Residue replacements in a minibinder against ComK

The target is competence protein ComK from Staphylococcus massiliensis.

Target sequence: MHVPTHSLLYFTTSYSQDFQFDLYYMQQPQPVQVDMTHVNLLNMLLHKHQKSLKTQKAIAKQILNINKLLPIFVHNDLLLLPLFAKRSPINTYINLCNVVGLSQQSTNETTIHFKGNVQLSVNLPYQLLSKKWKEGLMLYFLSYAID

Starting binder sequence: MSLEELEEAHEKSQRKFKRIALKGYELYQEIQKLAKERDEDDEDDEDDSSGSGSDDDDIELFDRILEDYFEELMESLQEFLDLREKLEEAKERQ

Predicted starting complex, target first:
């Protein structure tokens, strides 16, 4: 799989029973479908940059002083935020590096706007998602700026 | 813009970015500390009135300050990332 990571917008539980996740890339209307767990997918992405999921979760937890929905810093173009708990029937990770905005649709529905005019509507309150977006960007900034 | 000018602009945006990030982290930590102290002091008393305007005003103020700050942080981050991308493209042409 040779699609550049900087164009990854999000990945989510696949609509197909034959695959576990659909990965959506900028300027590609069809997702790349993979048959691997989200832990294996995350570690595949992290290992390309000599990182591990265990380490990046620990860093996020320590820096942000939070315990749930930990943003994962992978690389300067790949900052993955989980939207739902692990036990959720749907697991969605968004790449915050490609988010340009949020729009509230209703009390419990928010639209995420990505670069390239791609939108994703999720059943999450705007205030929660805005907070998680700011937490993720704080982690990104500090992970890059401390050096 | 020349490569040298682009490198200087990139470095300047990085310093601005780091300065804003560190100030934001201090604010973020203060907000989390205050929220944690409130949770530890408050029993989970289900009779808490939603009409307590004083607590809502404090939360709204902190959220407003943090939101304004993160708007500045996001703008600085976007400027930094844009300049880094341009610098990388310019270096590839050499």
């Amino acid at each position: 799989m040779h699609v550049p990571t900087h164009s990854l917008l999000y990945f989510t539980t696949s609509y197909s029973q034959d695959f576990q996740f659909d990965l959506y890339y900028m300027q590609q209307p069809q997702p790349v479908q993979v048959d691997m767990t989200h832990v294996n997918l995350l570690n595949m992405l992290l290992h390309k940059h000599q990182k591990s999921l265990k380490t990046q979760k620990a860093i996020a937890k320590q820096i942000l002083n939070i315990n749930k929905l930990l943003p994962i810093f992978v690389h300067n173009d790949l900052l993955l935020l989980p939207l739902f708990a692990k036990r959720s029937p749907i697991n969605t990770y968004i790449n915050l590096c490609n988010v340009v905005g949020l729009s509230q649709q209703s009390t419990n529905e928010t639209t995420i706007h990505f670069k390239g005019n791609v939108q994703l509507s999720v059943n999450l309150p705007y205030q929660l998602l805005s907070k998680k977006w700011k937490e993720g960007l704080m982690l990104y900034f500090l992970s890059y700026a401390i050096d | 813009m020349s490569l040298e000018e682009l490198e200087e602009a990139h470095e300047k945006s990085q310093r601005k970015f780091k300065r804003i990030a560190l100030k934001g982290y201090e604010l973020y930590q203060e907000i989390q500390k205050l929220a944690k102290e409130r949770d530890e002091d408050d029993e989970d008393d289900e009779d808490d009135s939603s009409g307590s305007g004083s607590d809502d005003d404090d939360i709204e103020l902190f959220d407003r300050i943090l939101e304004d700050y993160f708007e500045e942080l996001m703008e600085s981050l976007q400027e930094f990332l844009d300049l880094r991308e341009k610098l990388e493209e310019a270096k590839e042409r050499q």

All structures and binding outcomes described here are computational predictions rather than measurements.

Round 1 puts methionine in place of Phe17, which lies in the binder's first helix against target Phe141. Predicted binding is reduced, and the parent sequence is kept. The variant cannot be placed reliably on the target; a flexible chain may be a poor substitute for an aromatic ring here.

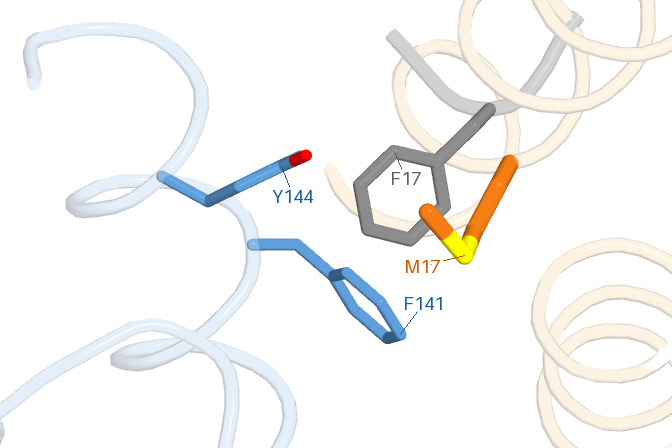
Methionine in place of Phe17 near target Phe141 and Tyr144, with the old side chain gray, the new one orange and target residues blue. Each close-up shows one of several predicted models, with close polar atoms joined by dashes; the text counts only contacts that most of the models share.

Round 2 tests asparagine in place of Asp63, a second-helix residue with no lasting target contact. The modelled interaction gets much stronger, and the replacement enters the parent sequence. Asn63 hydrogen-bonds to target Gln127, Ser130 and Lys134 and to the backbone of Gln127 and Lys131. Binder Ile59 also settles against target Gln127, Leu128 and Lys131, while binder Met74 leaves target Leu137. The likely advantage is that an amide can donate hydrogen bonds, which a carboxylate cannot.

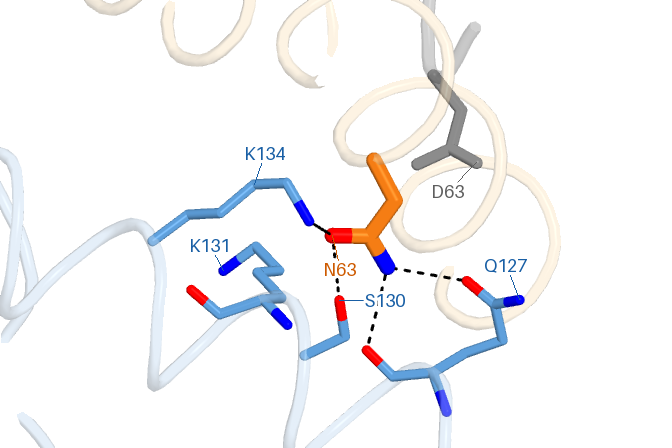
Asparagine in place of Asp63, with target Gln127, Ser130, Lys131 and Lys134.

Round 3 introduces arginine in place of Met74, which now meets target Phe141 from the second helix. This is predicted to boost binding and is carried forward. Arg74 only grazes that ring, so the contacts do not explain the gain.

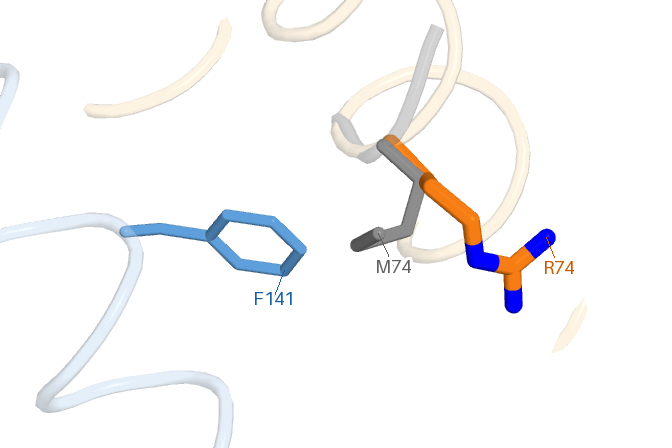
Arginine in place of Met74, with target Phe141.

Round 4 puts alanine in place of Phe70, a second-helix residue nestled among target Lys134, Leu137, Met138 and Phe141. Predicted binding is greatly reduced, so Phe70 stays. No dependable pose emerges, probably because a methyl group cannot cover this largely nonpolar patch.

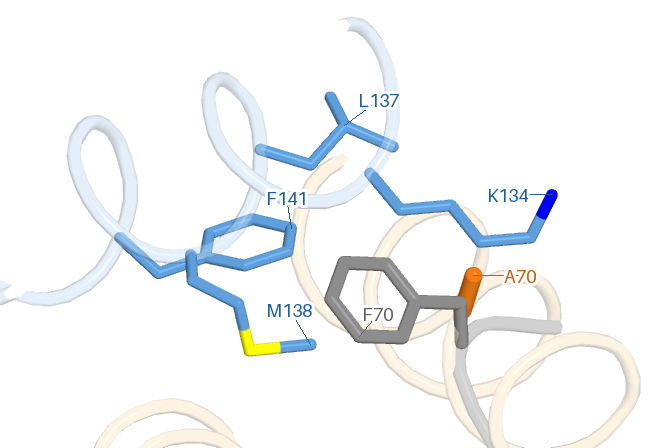
Alanine in place of Phe70, with target Lys134, Leu137, Met138 and Phe141.

Round 5 combines asparagine in place of His10 in the first helix with valine in place of Ile65 in the second; neither original residue steadily touches the target. The pair is expected to hurt binding and is dropped. The new residues also stay clear of the target, but binder Lys36 loses its hydrogen bond and packing with target Asn65. The effect seems indirect and cannot be assigned to either replacement.

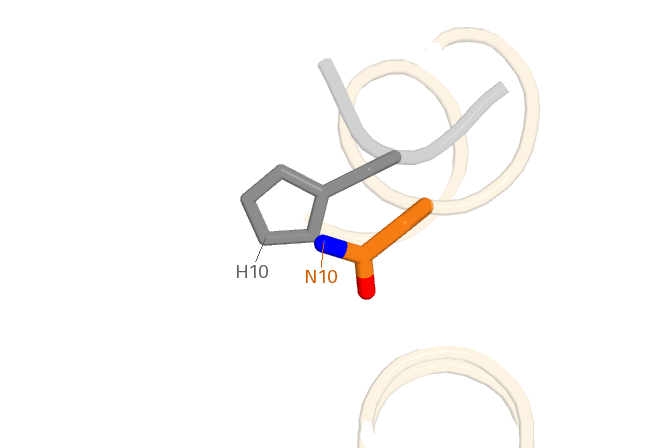
Asparagine in place of His10, with no target residue near enough to draw.

Round 6 alters the second helix with arginine in place of Ile59, which contacts target Gln127, Leu128 and Lys131, and phenylalanine in place of Leu73, which contacts target Phe141. The modelled interaction gets much weaker, and neither is kept. The pose is uncertain. Charge repulsion near target Lys131 and crowding near Phe141 are both plausible causes.

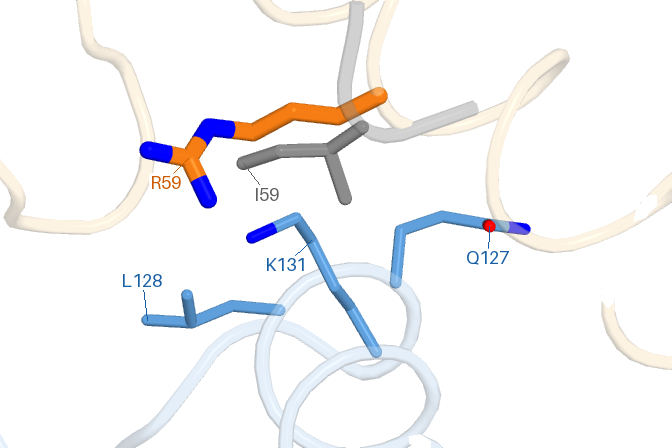
Arginine in place of Ile59, overlaid on the parent pose, with target Gln127, Leu128 and Lys131.

Round 7 tests glycine in place of Asp68, a second-helix residue without a steady target partner. This is predicted to diminish binding sharply, and Asp68 remains. The variant has no well-defined pose. Glycine may destabilize the helix that presents the neighboring interface residues.

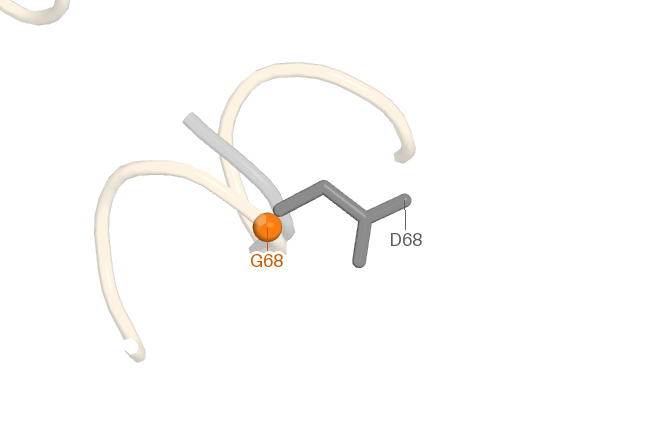
Glycine in place of Asp68, with no target residue near enough to draw.

Round 8 pairs tyrosine in place of Glu67, which forms a salt bridge from the second helix to target Lys134, with leucine in place of Phe70, which covers target Lys134, Leu137, Met138 and Phe141. Predicted binding is greatly reduced, and both are discarded. Tyr67 rests against the lysine without a salt bridge, and Leu70 retains the phenylalanine's partners. Elsewhere, binder Tyr28, Leu77 and Leu81 lose contact with target Glu135, Tyr140 and Tyr144, respectively. The missing charge pair, the smaller side chain at position 70, or both could be responsible.

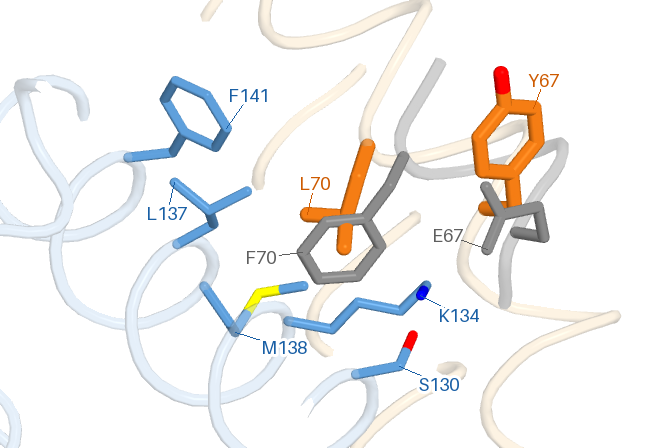
Leucine in place of Phe70 and tyrosine in place of Glu67, with target Ser130, Lys134, Leu137, Met138 and Phe141.

Round 9 puts aspartate in place of Glu67, the salt-bridge partner of target Lys134. The replacement is expected to hurt binding substantially and is not adopted. The bridge survives, but the binder shifts: its Phe17 leaves target Tyr144 and Ala145, and its Lys18 moves from target Ala145 to Phe141. The shorter side chain may hold the lysine only at the expense of packing elsewhere.

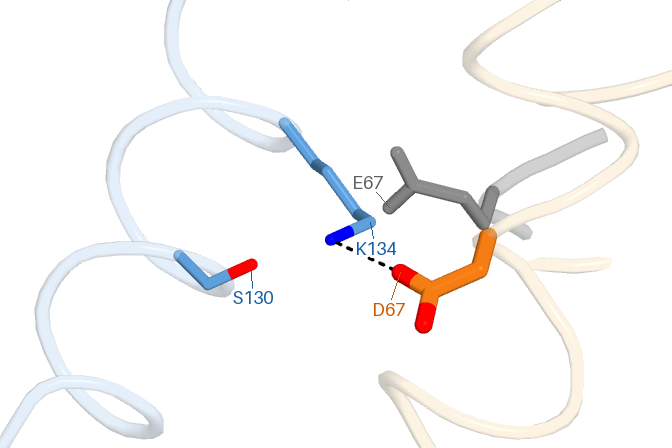
Aspartate in place of Glu67, with target Ser130 and Lys134.

Round 10 alters the first helix with phenylalanine in place of Tyr28 and aspartate in place of Ala35. Tyr28 lies against target Leu64 and Glu135 and hydrogen-bonds to the Leu64 backbone; Ala35 has no steady contact. Predicted binding is improved, and both join the parent sequence. Phe28 gives up the hydrogen bond but adds target Met138, while Asp35 just brushes target Lys131. In the shifted pose, binder Asn63 and Leu66 pack against target Lys134, while binder Lys36 and Ile59 release target Asn65 and Gln127, respectively. Better nonpolar packing or charge attraction may contribute, but neither replacement is tested alone.

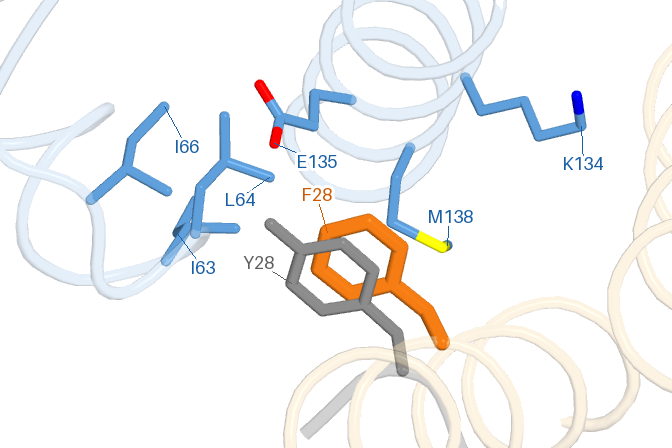
Phenylalanine in place of Tyr28, with target Ile63, Leu64, Ile66, Lys134, Glu135 and Met138.

Round 11 combines glutamine in place of Asp35, lightly touching target Lys131, with isoleucine in place of Leu73, beside target Phe141. The modelled interaction gets far weaker, and the parent sequence stands. Gln35 finds no steady partner, Ile73 only skims target Leu137 and Met138, and binder Leu66 leaves target Lys134. The lost negative charge or a poor fit of the beta-branched isoleucine could account for this.

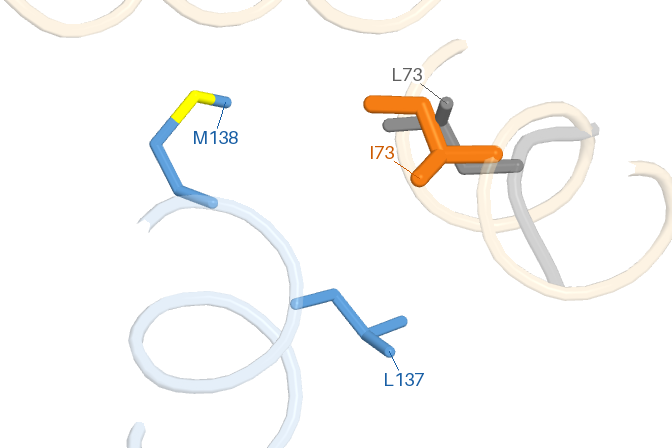
Isoleucine in place of Leu73, with the parent binder overlaid on the new pose and target Leu137 and Met138 drawn.

Round 12 tests valine in place of Phe17, which contacts target Phe141, Tyr144 and Ala145, together with tryptophan in place of Leu73, another partner of Phe141. The pair is predicted to diminish binding markedly and is set aside. Trp73 reaches target Tyr140, Phe141 and Tyr144, but Val17 makes no lasting contact, and binder Leu77 and Leu81 lose target Phe141 and Tyr144, respectively. Valine may be too short, and tryptophan may displace its neighbors.

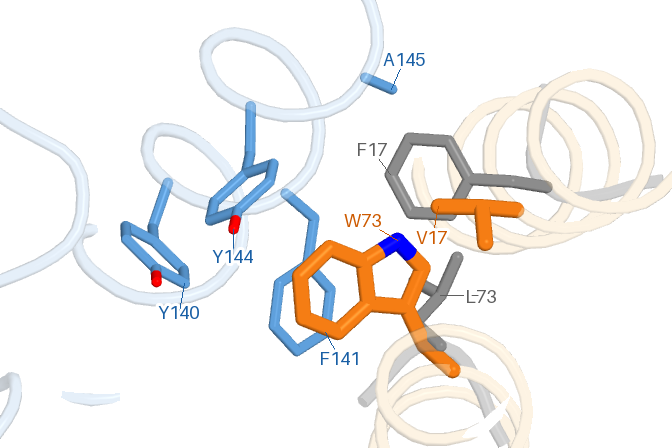
Tryptophan in place of Leu73 and valine in place of Phe17, with target Tyr140, Phe141, Tyr144 and Ala145.

Round 13 puts methionine in place of Leu73, next to target Phe141. Predicted binding is essentially unchanged, and leucine is retained. Met73 touches target Met138 as well as Phe141, suggesting that a flexible nonpolar chain of similar size fits here.

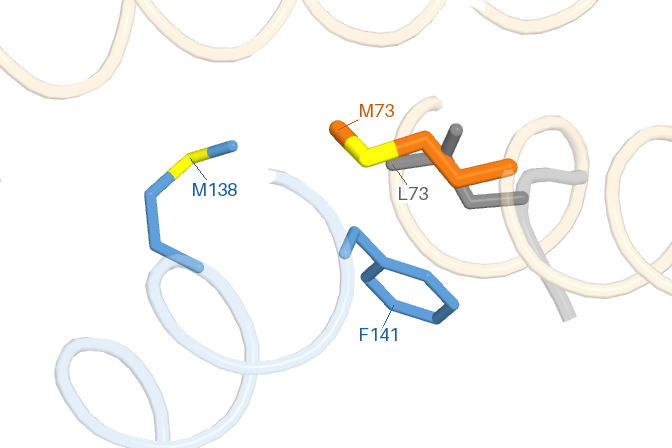
Methionine in place of Leu73, with target Met138 and Phe141.

Round 14 pairs glutamate in place of Gln32, which hydrogen-bonds from the first helix to the target's Leu64 backbone, with phenylalanine in place of Leu77, which meets target Tyr140, Phe141 and Tyr144 from the second. Together they are expected to hurt binding severely, and neither is kept. No reliable pose results. Glutamate cannot donate a hydrogen bond and phenylalanine may crowd the aromatic cluster, but their effects cannot be separated.

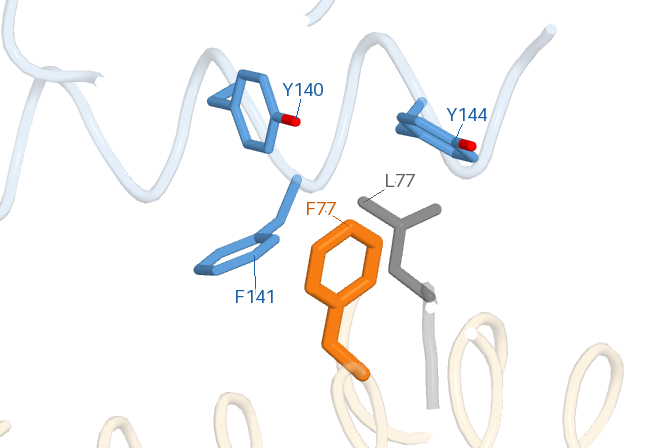
Phenylalanine in place of Leu77, with target Tyr140, Phe141 and Tyr144.

Round 15 introduces methionine in place of Leu81, a second-helix contact of target Tyr144. The modelled interaction stays about the same, and Leu81 remains. Met81 rests on the same ring, so either nonpolar chain appears adequate.

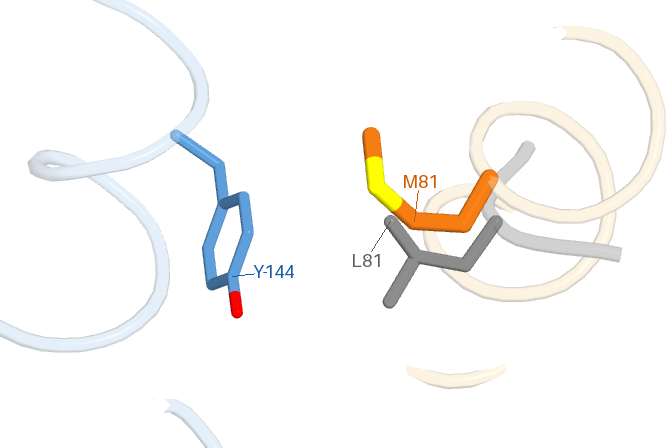
Methionine in place of Leu81, with target Tyr144.

Round 16 puts methionine back in place of Arg74, which by now lies against target Phe141. Predicted binding is about the same, and arginine stays. Met74 makes the same contact, suggesting that arginine's earlier advantage depends on the surrounding sequence or pose.

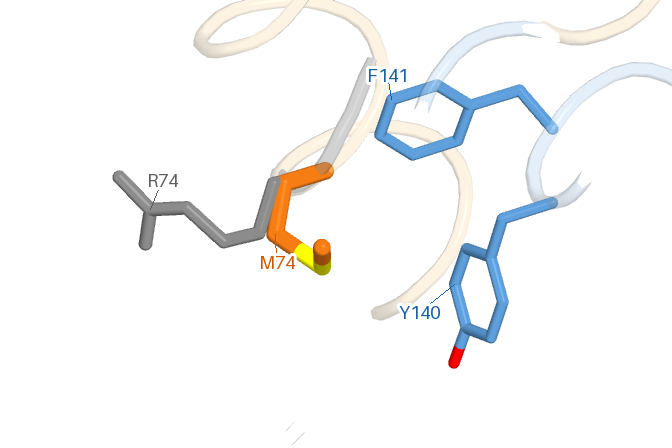
Methionine in place of Arg74, with target Tyr140 and Phe141.

Round 17 tests glutamate in place of Phe28, which sits among target Leu64, Glu135 and Met138. The modelled interaction gets much weaker, and Phe28 is retained. The binder adopts a different pose, with Glu28 hydrogen-bonded to target Asn43. A carboxylate probably suits neither the original site's nonpolar residues nor its glutamate.

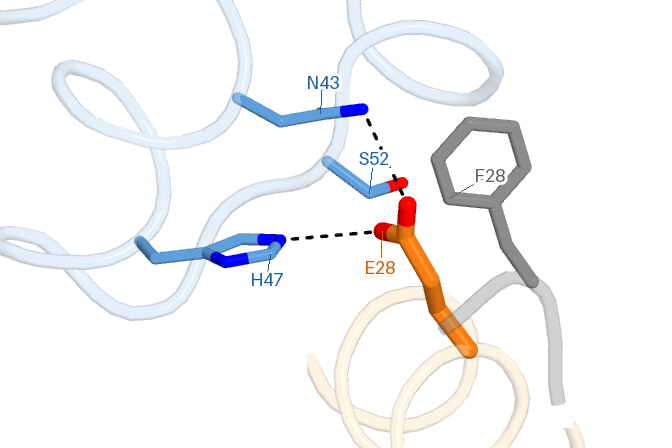
Glutamate in place of Phe28, with the parent binder overlaid on the new pose and target Asn43, His47 and Ser52 drawn.

Round 18 puts phenylalanine in place of Lys18, a first-helix contact of target Ala145. This is predicted to diminish binding greatly, and Lys18 stays. The variant cannot be positioned with confidence; a rigid ring may not fit where the flexible lysine does.

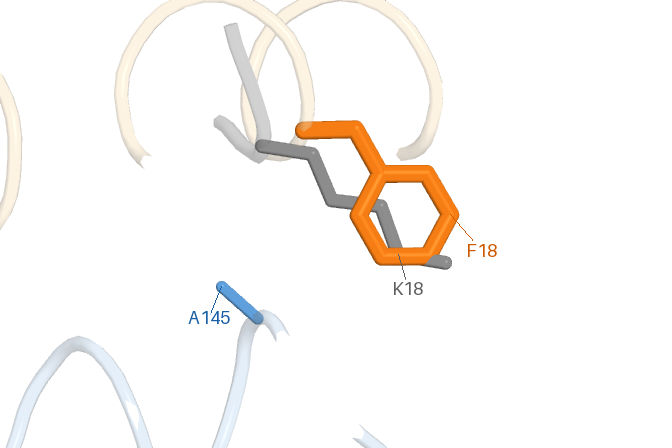
Phenylalanine in place of Lys18, overlaid on the parent pose, with target Ala145.

The best design carries Phe28, Asp35, Asn63 and Arg74. Its interface is modelled with confidence, and its predicted binding is greatly improved over the start.

Final binder sequence: MSLEELEEAHEKSQRKFKRIALKGYELFQEIQKLDKERDEDDEDDEDDSSGSGSDDDDIELFNRILEDYFEELRESLQEFLDLREKLEEAKERQ

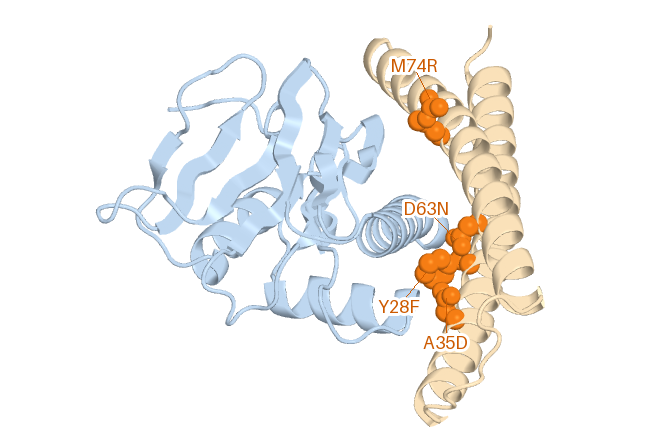
The whole final complex, with the target pale blue, the binder pale orange and side chains that differ from the start as orange spheres.

The predictions favor two binder helices that lay nonpolar side chains along the target helix from Lys134 to Ala145. On the binder, this means phenylalanine at positions 17, 28 and 70, leucine or methionine at 73 and 81, and leucine at 77, although that position is never varied alone. Position 74 accepts arginine or methionine. Among the polar positions, asparagine is favored at 63, though in the final pose it only packs against target Lys134, and glutamate is favored over aspartate at 67 for the salt bridge to that lysine. Binder Tyr25 and Gln32 supply hydrogen bonds to the target backbone at Ile63 and Leu64. The predictions disfavor a very small residue at binder position 70, methionine at 17, a negative charge at 28, a bulky ring at 18 and glycine at 68 within the helix.